Q: The target is FlgN from Pirellulaceae.

Target sequence: MATIAELEQTIDTRHQQLTVLLELTTQQEATIEQGHMNELMRILGVKQRLIEEFVSLSDQFKRDFDSFATRPSFSDVYRERNEACNSMHQELLAREAKCQETLTTSRDEIGEQLVRGDGARRAAAGYGGSTKPRPQGGGLDLSSDA

Starting minibinder: MKIIKKYLKLIIKFFKYFRKFLILLLKGFNGGDDSEEIIKPLRKEKKKIKKEFKETVKEFKEKK

Folding the sequences together gives this model.
């Protein structure tokens, strides 16, 4: 049979895990903005491993909560902490949805360019335009950061 | 450029899977059902996506 202290410890652990997940999400948002897809995949892998630990925590909390003969009552401190955890969880969901939307837009823009084709772009730019795409825009001056 | 679109498709699948998992866990902590029967399909989806991702990276290296 679980105690209230064990439930409180689970709330504290949940809060800590959500904090780490939100920090990783901040890094995730930056990698999407920078276009660093391999780094993004690394971050998603780390987040996935943390989520698996989160599953174990949720299962433990549910078992402990259900073991009480009557519903346990939390102190004001832990009731507020649980509410904070729920808010952090919902913030995480909202930020994930925005990241997904950004990536979906990028994918659709690439697909749109392929559908329009090079023919339309070449006609608009003219085949004998002043800048030919074969050289990278006239060479070394365009690579100024190297 | 086709490989980058395929990469993005897989990443988006990861985000959809990830969000489903997070919703389930939020419900679990608030008394909802997060039993193994509900979680198991999500783990299978994750494994499939990771497998497709590995194949995509390998294909990219081979085609140059």
């Amino acid at each position: 049979m679980a105690t209230i202290a064990e439930l409180e410890q689970t709330i504290d652990t949940r809060h800590q895990q959500l904090t780490v997940l939100l920090e990783l999400t901040t890094q995730q948002e930056a990698t999407i903005e920078q276009g660093h897809m391999n780094e993004l995949m690394r971050i998603l892998g780390v987040k996935q491993r943390l989520i698996e630990e989160f599953v174990s925590l949720s299962d433990q909390f549910k078992r402990d909560f259900d073991s009480f003969a009557t519903r346990p009552s939390f102190s004001d401190v832990y009731r507020e902490r649980n509410e904070a955890c729920n808010s952090m969880h919902q913030e995480l969901l909202a930020r994930e949805a925005k990241c997904q939307e950004t990536l979906t837009t990028s994918r659709d823009e690439i697909g749109e360019q392929l559908v329009r084709g090079d023919g339309a772009r070449r006609a608009a730019a003219g085949y004998g335009g002043s800048t030919k795409p074969r050289p990278q825009g006239g060479g070394l001056d365009l690579s100024s950061d190297a | 450029m086709k490989i980058i679109k395929k990469y993005l498709k897989l990443i988006i699948k990861f985000f959809k899977y990830f969000r489903k998992f997070l919703i389930l866990l939020l419900k679990g902590f608030n008394g909802g059902d997060d039993s193994e029967e509900i979680i198991k399909p999500l783990r299978k989806e994750k494994k499939k996506i990771k497998k497709e991702f590995k194949e995509t990276v390998k294909e990219f290296k081979e085609k140059k």

A: All structures and outcomes here are computed predictions, with nothing measured in a laboratory.

Q: Are the binder replacements Leu25 to Met and Leu26 to Gln expected to increase affinity?

A: No; a decrease is expected. In the binder's first helix, Leu25 rests against target Ile51, Phe54 and Val55, whereas methionine keeps only Phe54. Gln26 adds hydrogen bonds to target Asn86 and Gln90, but binder Asp34 loses its salt bridge to target Lys62. The new bonds apparently cannot offset these losses.

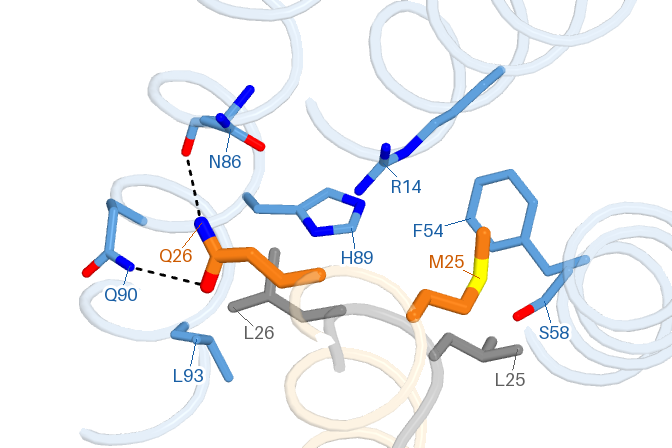
Leu25 to Met and Leu26 to Gln (old side chains gray, new orange), with target Phe54, Asn86 and Gln90 (blue). Each close-up shows one of several predicted models, with close polar atoms joined by dashes; the discussion ignores those that don't recur across predictions.

Q: Do Leu26 to Thr and Arg43 to Thr improve predicted binding?

A: No, it is far worse. Leu26 normally meets target Asn86 and His89, while Arg43, in the second helix, only grazes target Val55. The variant has no reliable pose, but threonine's short reach and weak helix preference may contribute.

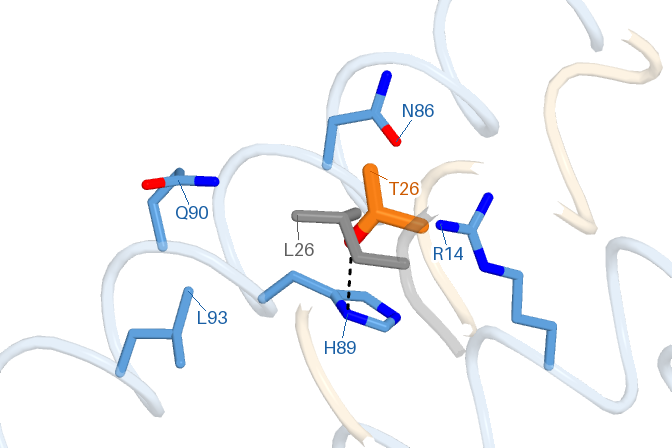
Leu26 to Thr, with target Asn86, His89 and Gln90.

Q: What happens when the binder carries Asn30 to Tyr and Asp33 to Gln?

A: Binding probably deteriorates. Asn30 hydrogen-bonds to target Asn86, and the loop residue Asp33 has no consistent partner. A bulky ring may not reproduce that short polar link, though the new contacts are uncertain.

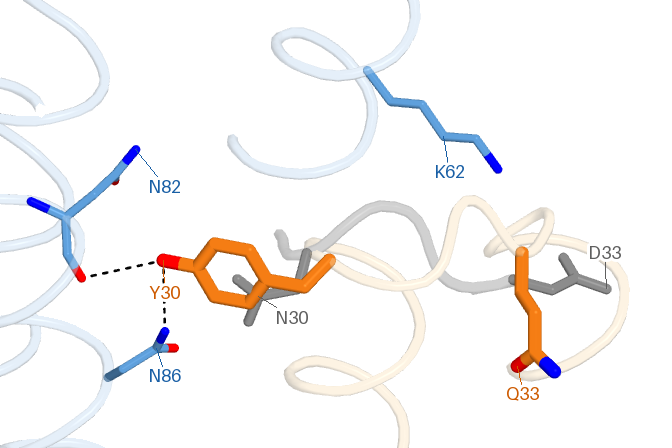
Asn30 to Tyr and Asp33 to Gln, with target Lys62, Asn82 and Asn86.

Q: Are Arg19 to Lys and Asp33 to Gln expected to raise affinity?

A: No; a drop is expected. Arg19 lies against target Ala97, which lysine merely brushes, and Gln33 scarcely reaches target Lys62. Binder Ile39 gains target Val55, but binder Leu25 loses target Ile51, suggesting a looser first helix.

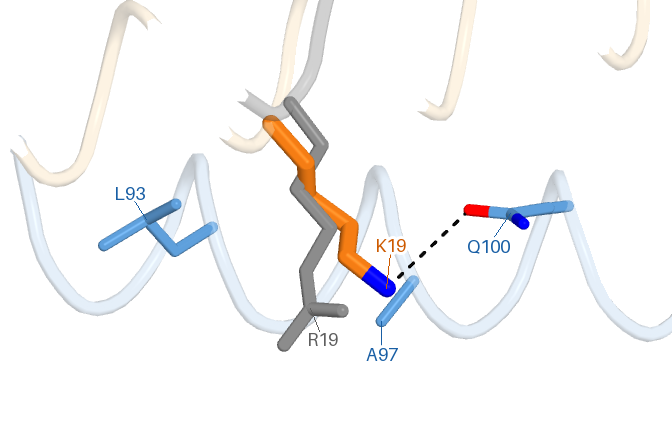
Arg19 to Lys, with target Leu93, Ala97 and Gln100.

Q: Do Phe15 to Trp and Leu22 to Phe strengthen modelled binding?

A: No, it weakens greatly. Phe15 nestles among target Gln28, Leu44, Glu96, Cys99, Gln100 and Leu103, and Leu22 among target Ile51, His89, Leu92 and Leu93. Larger side chains may overfill these sites, although no dependable pose confirms it.

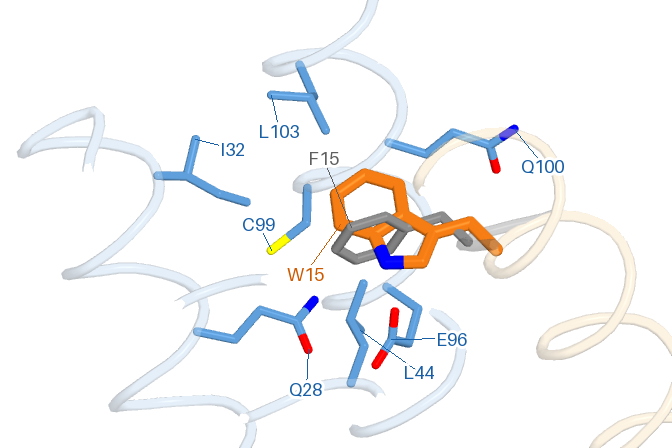
Phe15 to Trp, with target Leu44, Cys99 and Leu103.

Q: What follows from Lys9 to Trp and Phe29 to Asn?

A: Binding probably deteriorates sharply. Lys9 makes no lasting contact, but Phe29 touches target Arg14, Phe54, Leu57, Ser58 and Phe61. The variant's placement is uncertain; a small amide plausibly covers this largely hydrophobic patch poorly.

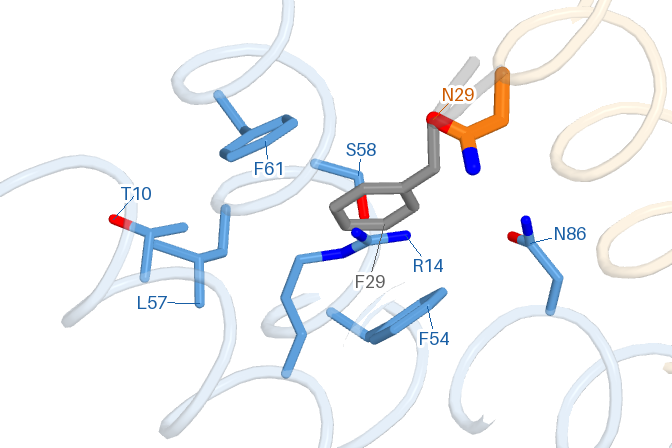
Phe29 to Asn, with target Phe54, Leu57 and Phe61.

Q: Is higher affinity expected from Ile12 to Tyr and Leu25 to Ile?

A: No; a large decrease is expected. Ile12 fits against target Leu103, Thr104 and Arg107, and Leu25 against the patch around target Phe54. Tyrosine's bulk or isoleucine's branching near the backbone could spoil the fit, but the new geometry is unresolved.

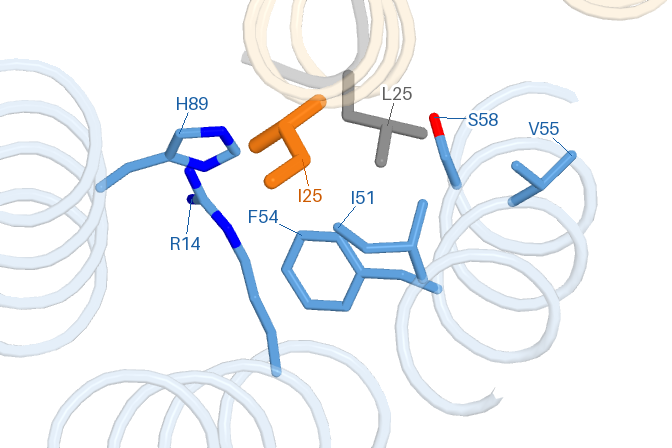
Leu25 to Ile, overlaid on the earlier design's pose, with target Ile51, Phe54 and Val55.

Q: Do Leu26 to Phe and Phe29 to Ala give better predicted binding?

A: No, much worse. Alanine removes the ring lying against target Phe54 and Leu57. Adding a ring at binder position 26, originally beside target His89, apparently does not compensate, and no trustworthy pose emerges.

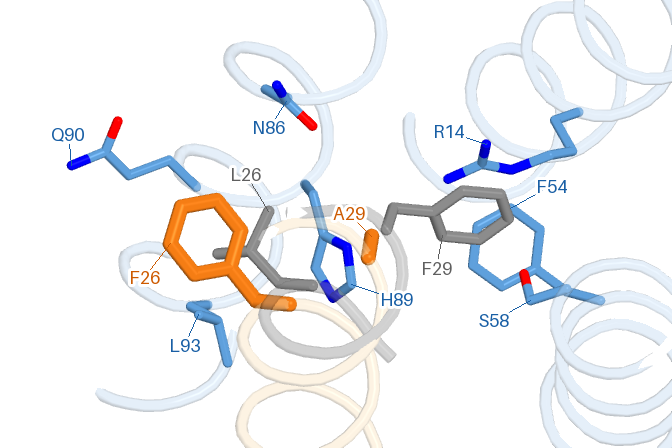
Leu26 to Phe and Phe29 to Ala, with target Arg14, Phe54 and His89.

Q: How does binding respond to Ile12 to Leu and Leu25 to His?

A: It probably falls steeply. Leucine reshapes the side chain that meets target Leu103, and histidine brings polarity to a position facing target Ile51 and Val55. Either could hurt, and the complex is too uncertain to tell which.

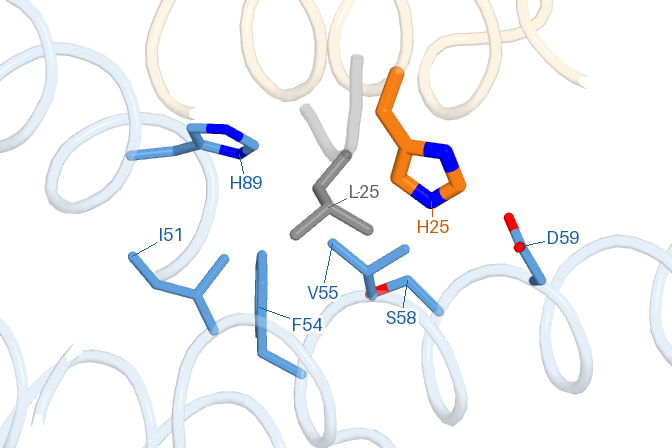
Leu25 to His, with target Ile51, Phe54 and Val55.

Q: Are Leu22 to Arg and Leu25 to Ile expected to increase affinity?

A: No; a large loss is expected. Both leucines touch target Ile51, and Leu22 also meets target Leu92 and Leu93. Burying a charge there would plausibly be costly, though the variant cannot be placed reliably and isoleucine may share the blame.

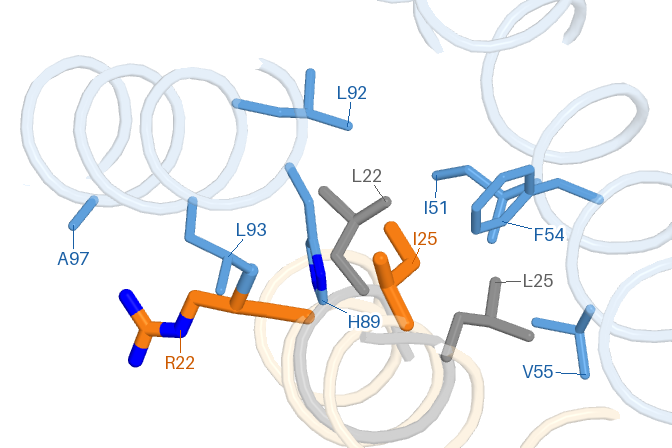
Leu22 to Arg and Leu25 to Ile, with target Ile51, Leu92 and Leu93.

Q: Do Ile3 to Lys and Lys5 to Gln improve computed binding?

A: Yes, it goes up, and this variant displaces the starting design as the incumbent. Binder position 3 has no regular partner before or after, and position 5 touches target Leu114 either way. The contacts do not explain the gain.

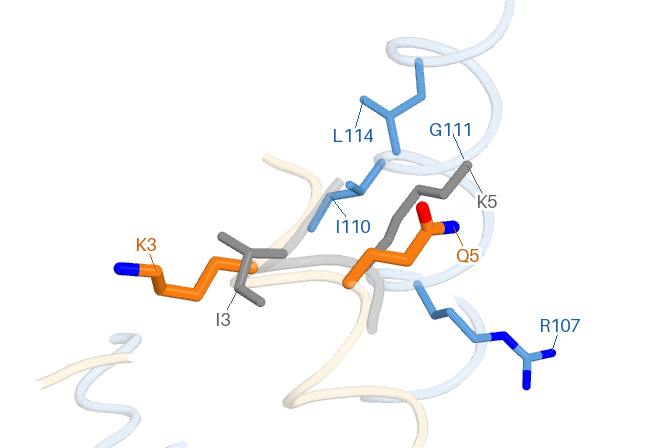
Ile3 to Lys and Lys5 to Gln, with target Ile110 and Leu114.

Q: What happens when that incumbent takes Arg19 to Asn and Leu25 to Trp?

A: Binding probably weakens. Asn19 keeps arginine's hydrogen bond to target Gln100 but loses target Glu96 and Ala97. Trp25 trades target Ile51 and Val55 for Arg14, Leu18 and His89, while binder Leu26 loses target Asn86 and Gln90. The large ring may unsettle its neighbors.

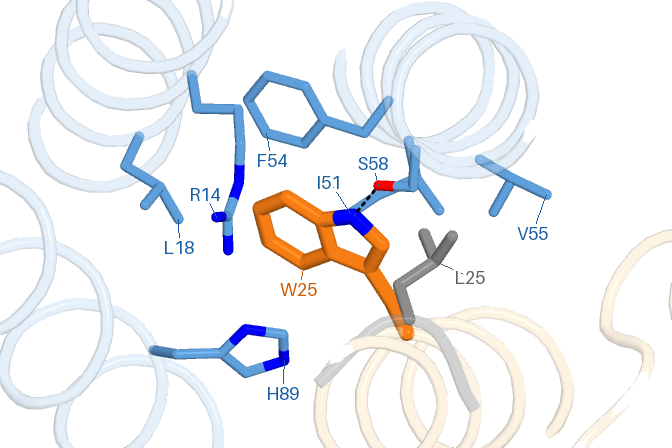
Leu25 to Trp, with target Arg14, Leu18, Phe54 and His89.

Q: Are Phe21 to Glu and Val57 to Glu expected to raise affinity?

A: Yes, a large increase is expected, and both join the incumbent. Phe21 lies against target Ile51 and Val55; glutamate keeps Ile51 and hydrogen-bonds to target Gln48. In the second helix, Val57 hardly reaches target Met41, whereas Glu57 hydrogen-bonds to target Asn38. Packing also shifts, with binder Phe14 gaining target Met41. Pairing with amides beside the hydrophobic surface may help, but neither replacement can be credited alone.

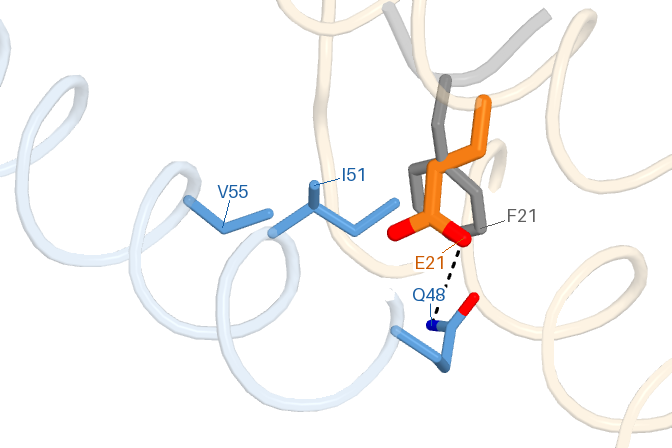
Phe21 to Glu, with target Gln48, Ile51 and Val55.

Q: Do Phe14 to Leu and Asp34 to Thr make predicted binding better?

A: No, it is worse. Phe14 spans target Met41 and Leu44, while leucine reaches only Leu44. Thr34 avoids aspartate's like-charge encounter with target Asp59, but loses a hydrogen bond to target Ser58 and reduces the salt bridge with target Lys62 to a hydrogen bond. The losses seem to outweigh the relief.

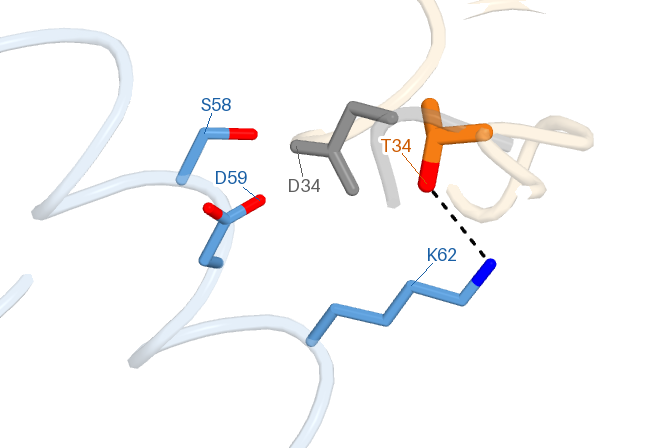
Asp34 to Thr, with target Ser58, Asp59 and Lys62.

Q: What do Met1 to His and Ile12 to Tyr do to binding?

A: It probably deteriorates badly. Met1 touches target Leu114, and Ile12 sits against target Leu103, Thr104 and Arg107. Both variants containing Tyr12 lack a reliable pose, hinting that the ring fits poorly, though neither isolates it.

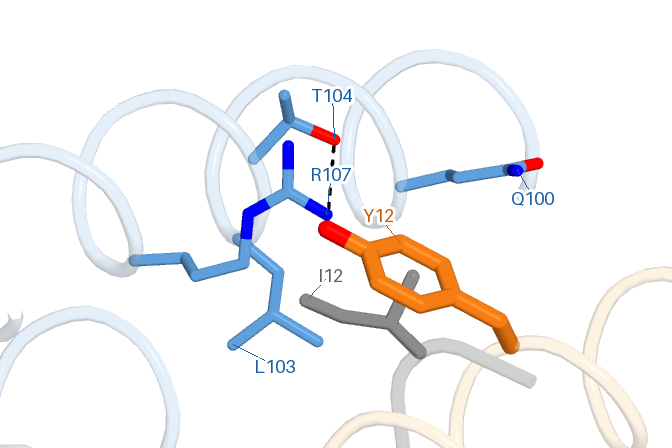
Ile12 to Tyr, with target Leu103, Thr104 and Arg107.

Q: Is affinity expected to rise with Phe29 to Tyr and Glu57 to Ser?

A: No; a large fall is expected. Ser57 preserves the hydrogen bond to target Asn38, but Tyr29 holds none of phenylalanine's contacts with target Arg14, Phe54, Leu57 and Ser58. That suggests the patch tolerates even an added hydroxyl poorly.

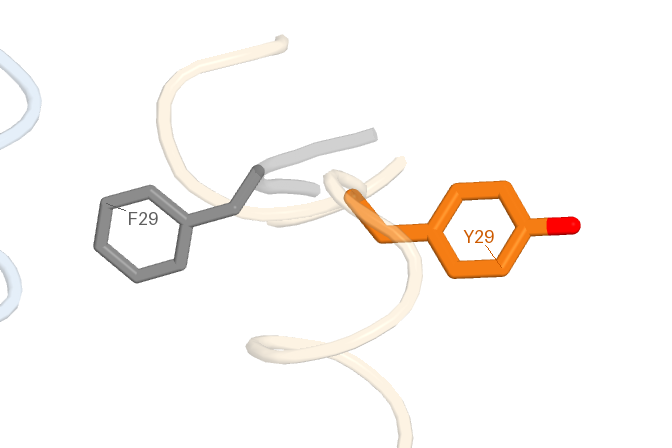
Phe29 to Tyr, with the old binder overlaid on the new pose.

Q: What happens with Phe14 to Met and Arg43 to Lys?

A: Binding probably becomes far weaker. Met14 keeps target Leu44 but loses target Met41, and Lys43 gives up arginine's contact with target Glu52. Binder Phe18 and Leu22 also lose target Glu96 and Ile51, respectively. Like leucine, methionine may lack the ring's breadth, although both replacements could matter.

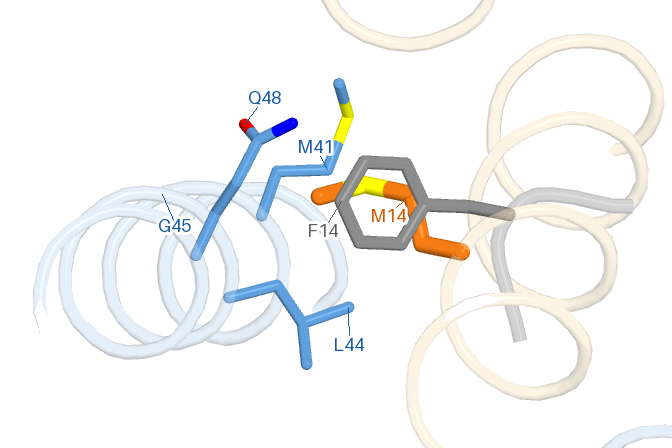
Phe14 to Met, with target Met41 and Leu44.

Q: Which design comes out best overall?

A: The one carrying Ile3 to Lys, Lys5 to Gln, Phe21 to Glu and Val57 to Glu. It is predicted to bind far better than the start, with a confidently modelled interface.

Final sequence: MKKIQKYLKLIIKFFKYFRKELILLLKGFNGGDDSEEIIKPLRKEKKKIKKEFKETEKEFKEKK

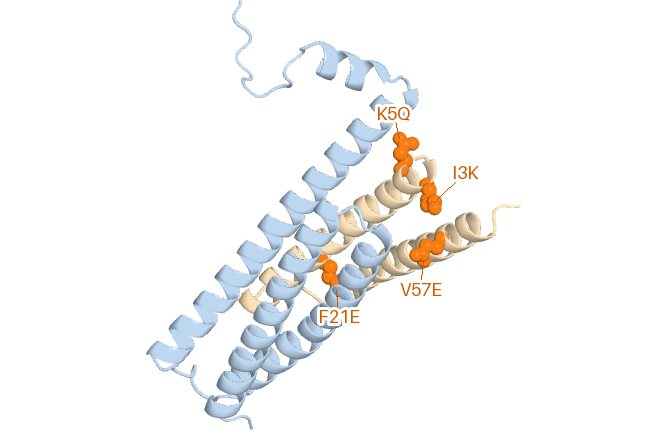
The final complex, with the target pale blue, the binder pale orange and side chains differing from the start as orange spheres.

Q: What does this target want from a binder?

A: The predictions favor a hydrophobic stripe along the binder's first helix: aliphatic Leu8, Ile12, Leu22, Leu25 and Leu26, with aromatic Phe14, Phe15, Phe18 and Phe29. It runs from target Met37 and Leu103, past Leu44 and Ile51, to Phe54 and Leu57.

Around it, they favor polar partners: binder Arg19 for target Gln100, Glu21 for target Gln48, Asn30 for target Asn86, Asp34 for target Lys62 and Glu57 for target Asn38.

Because replacements come in pairs, individual preferences remain inferences. Still, the predictions argue against enlarging, shrinking or adding polarity to the stripe, and even variants with conservative swaps there fare poorly.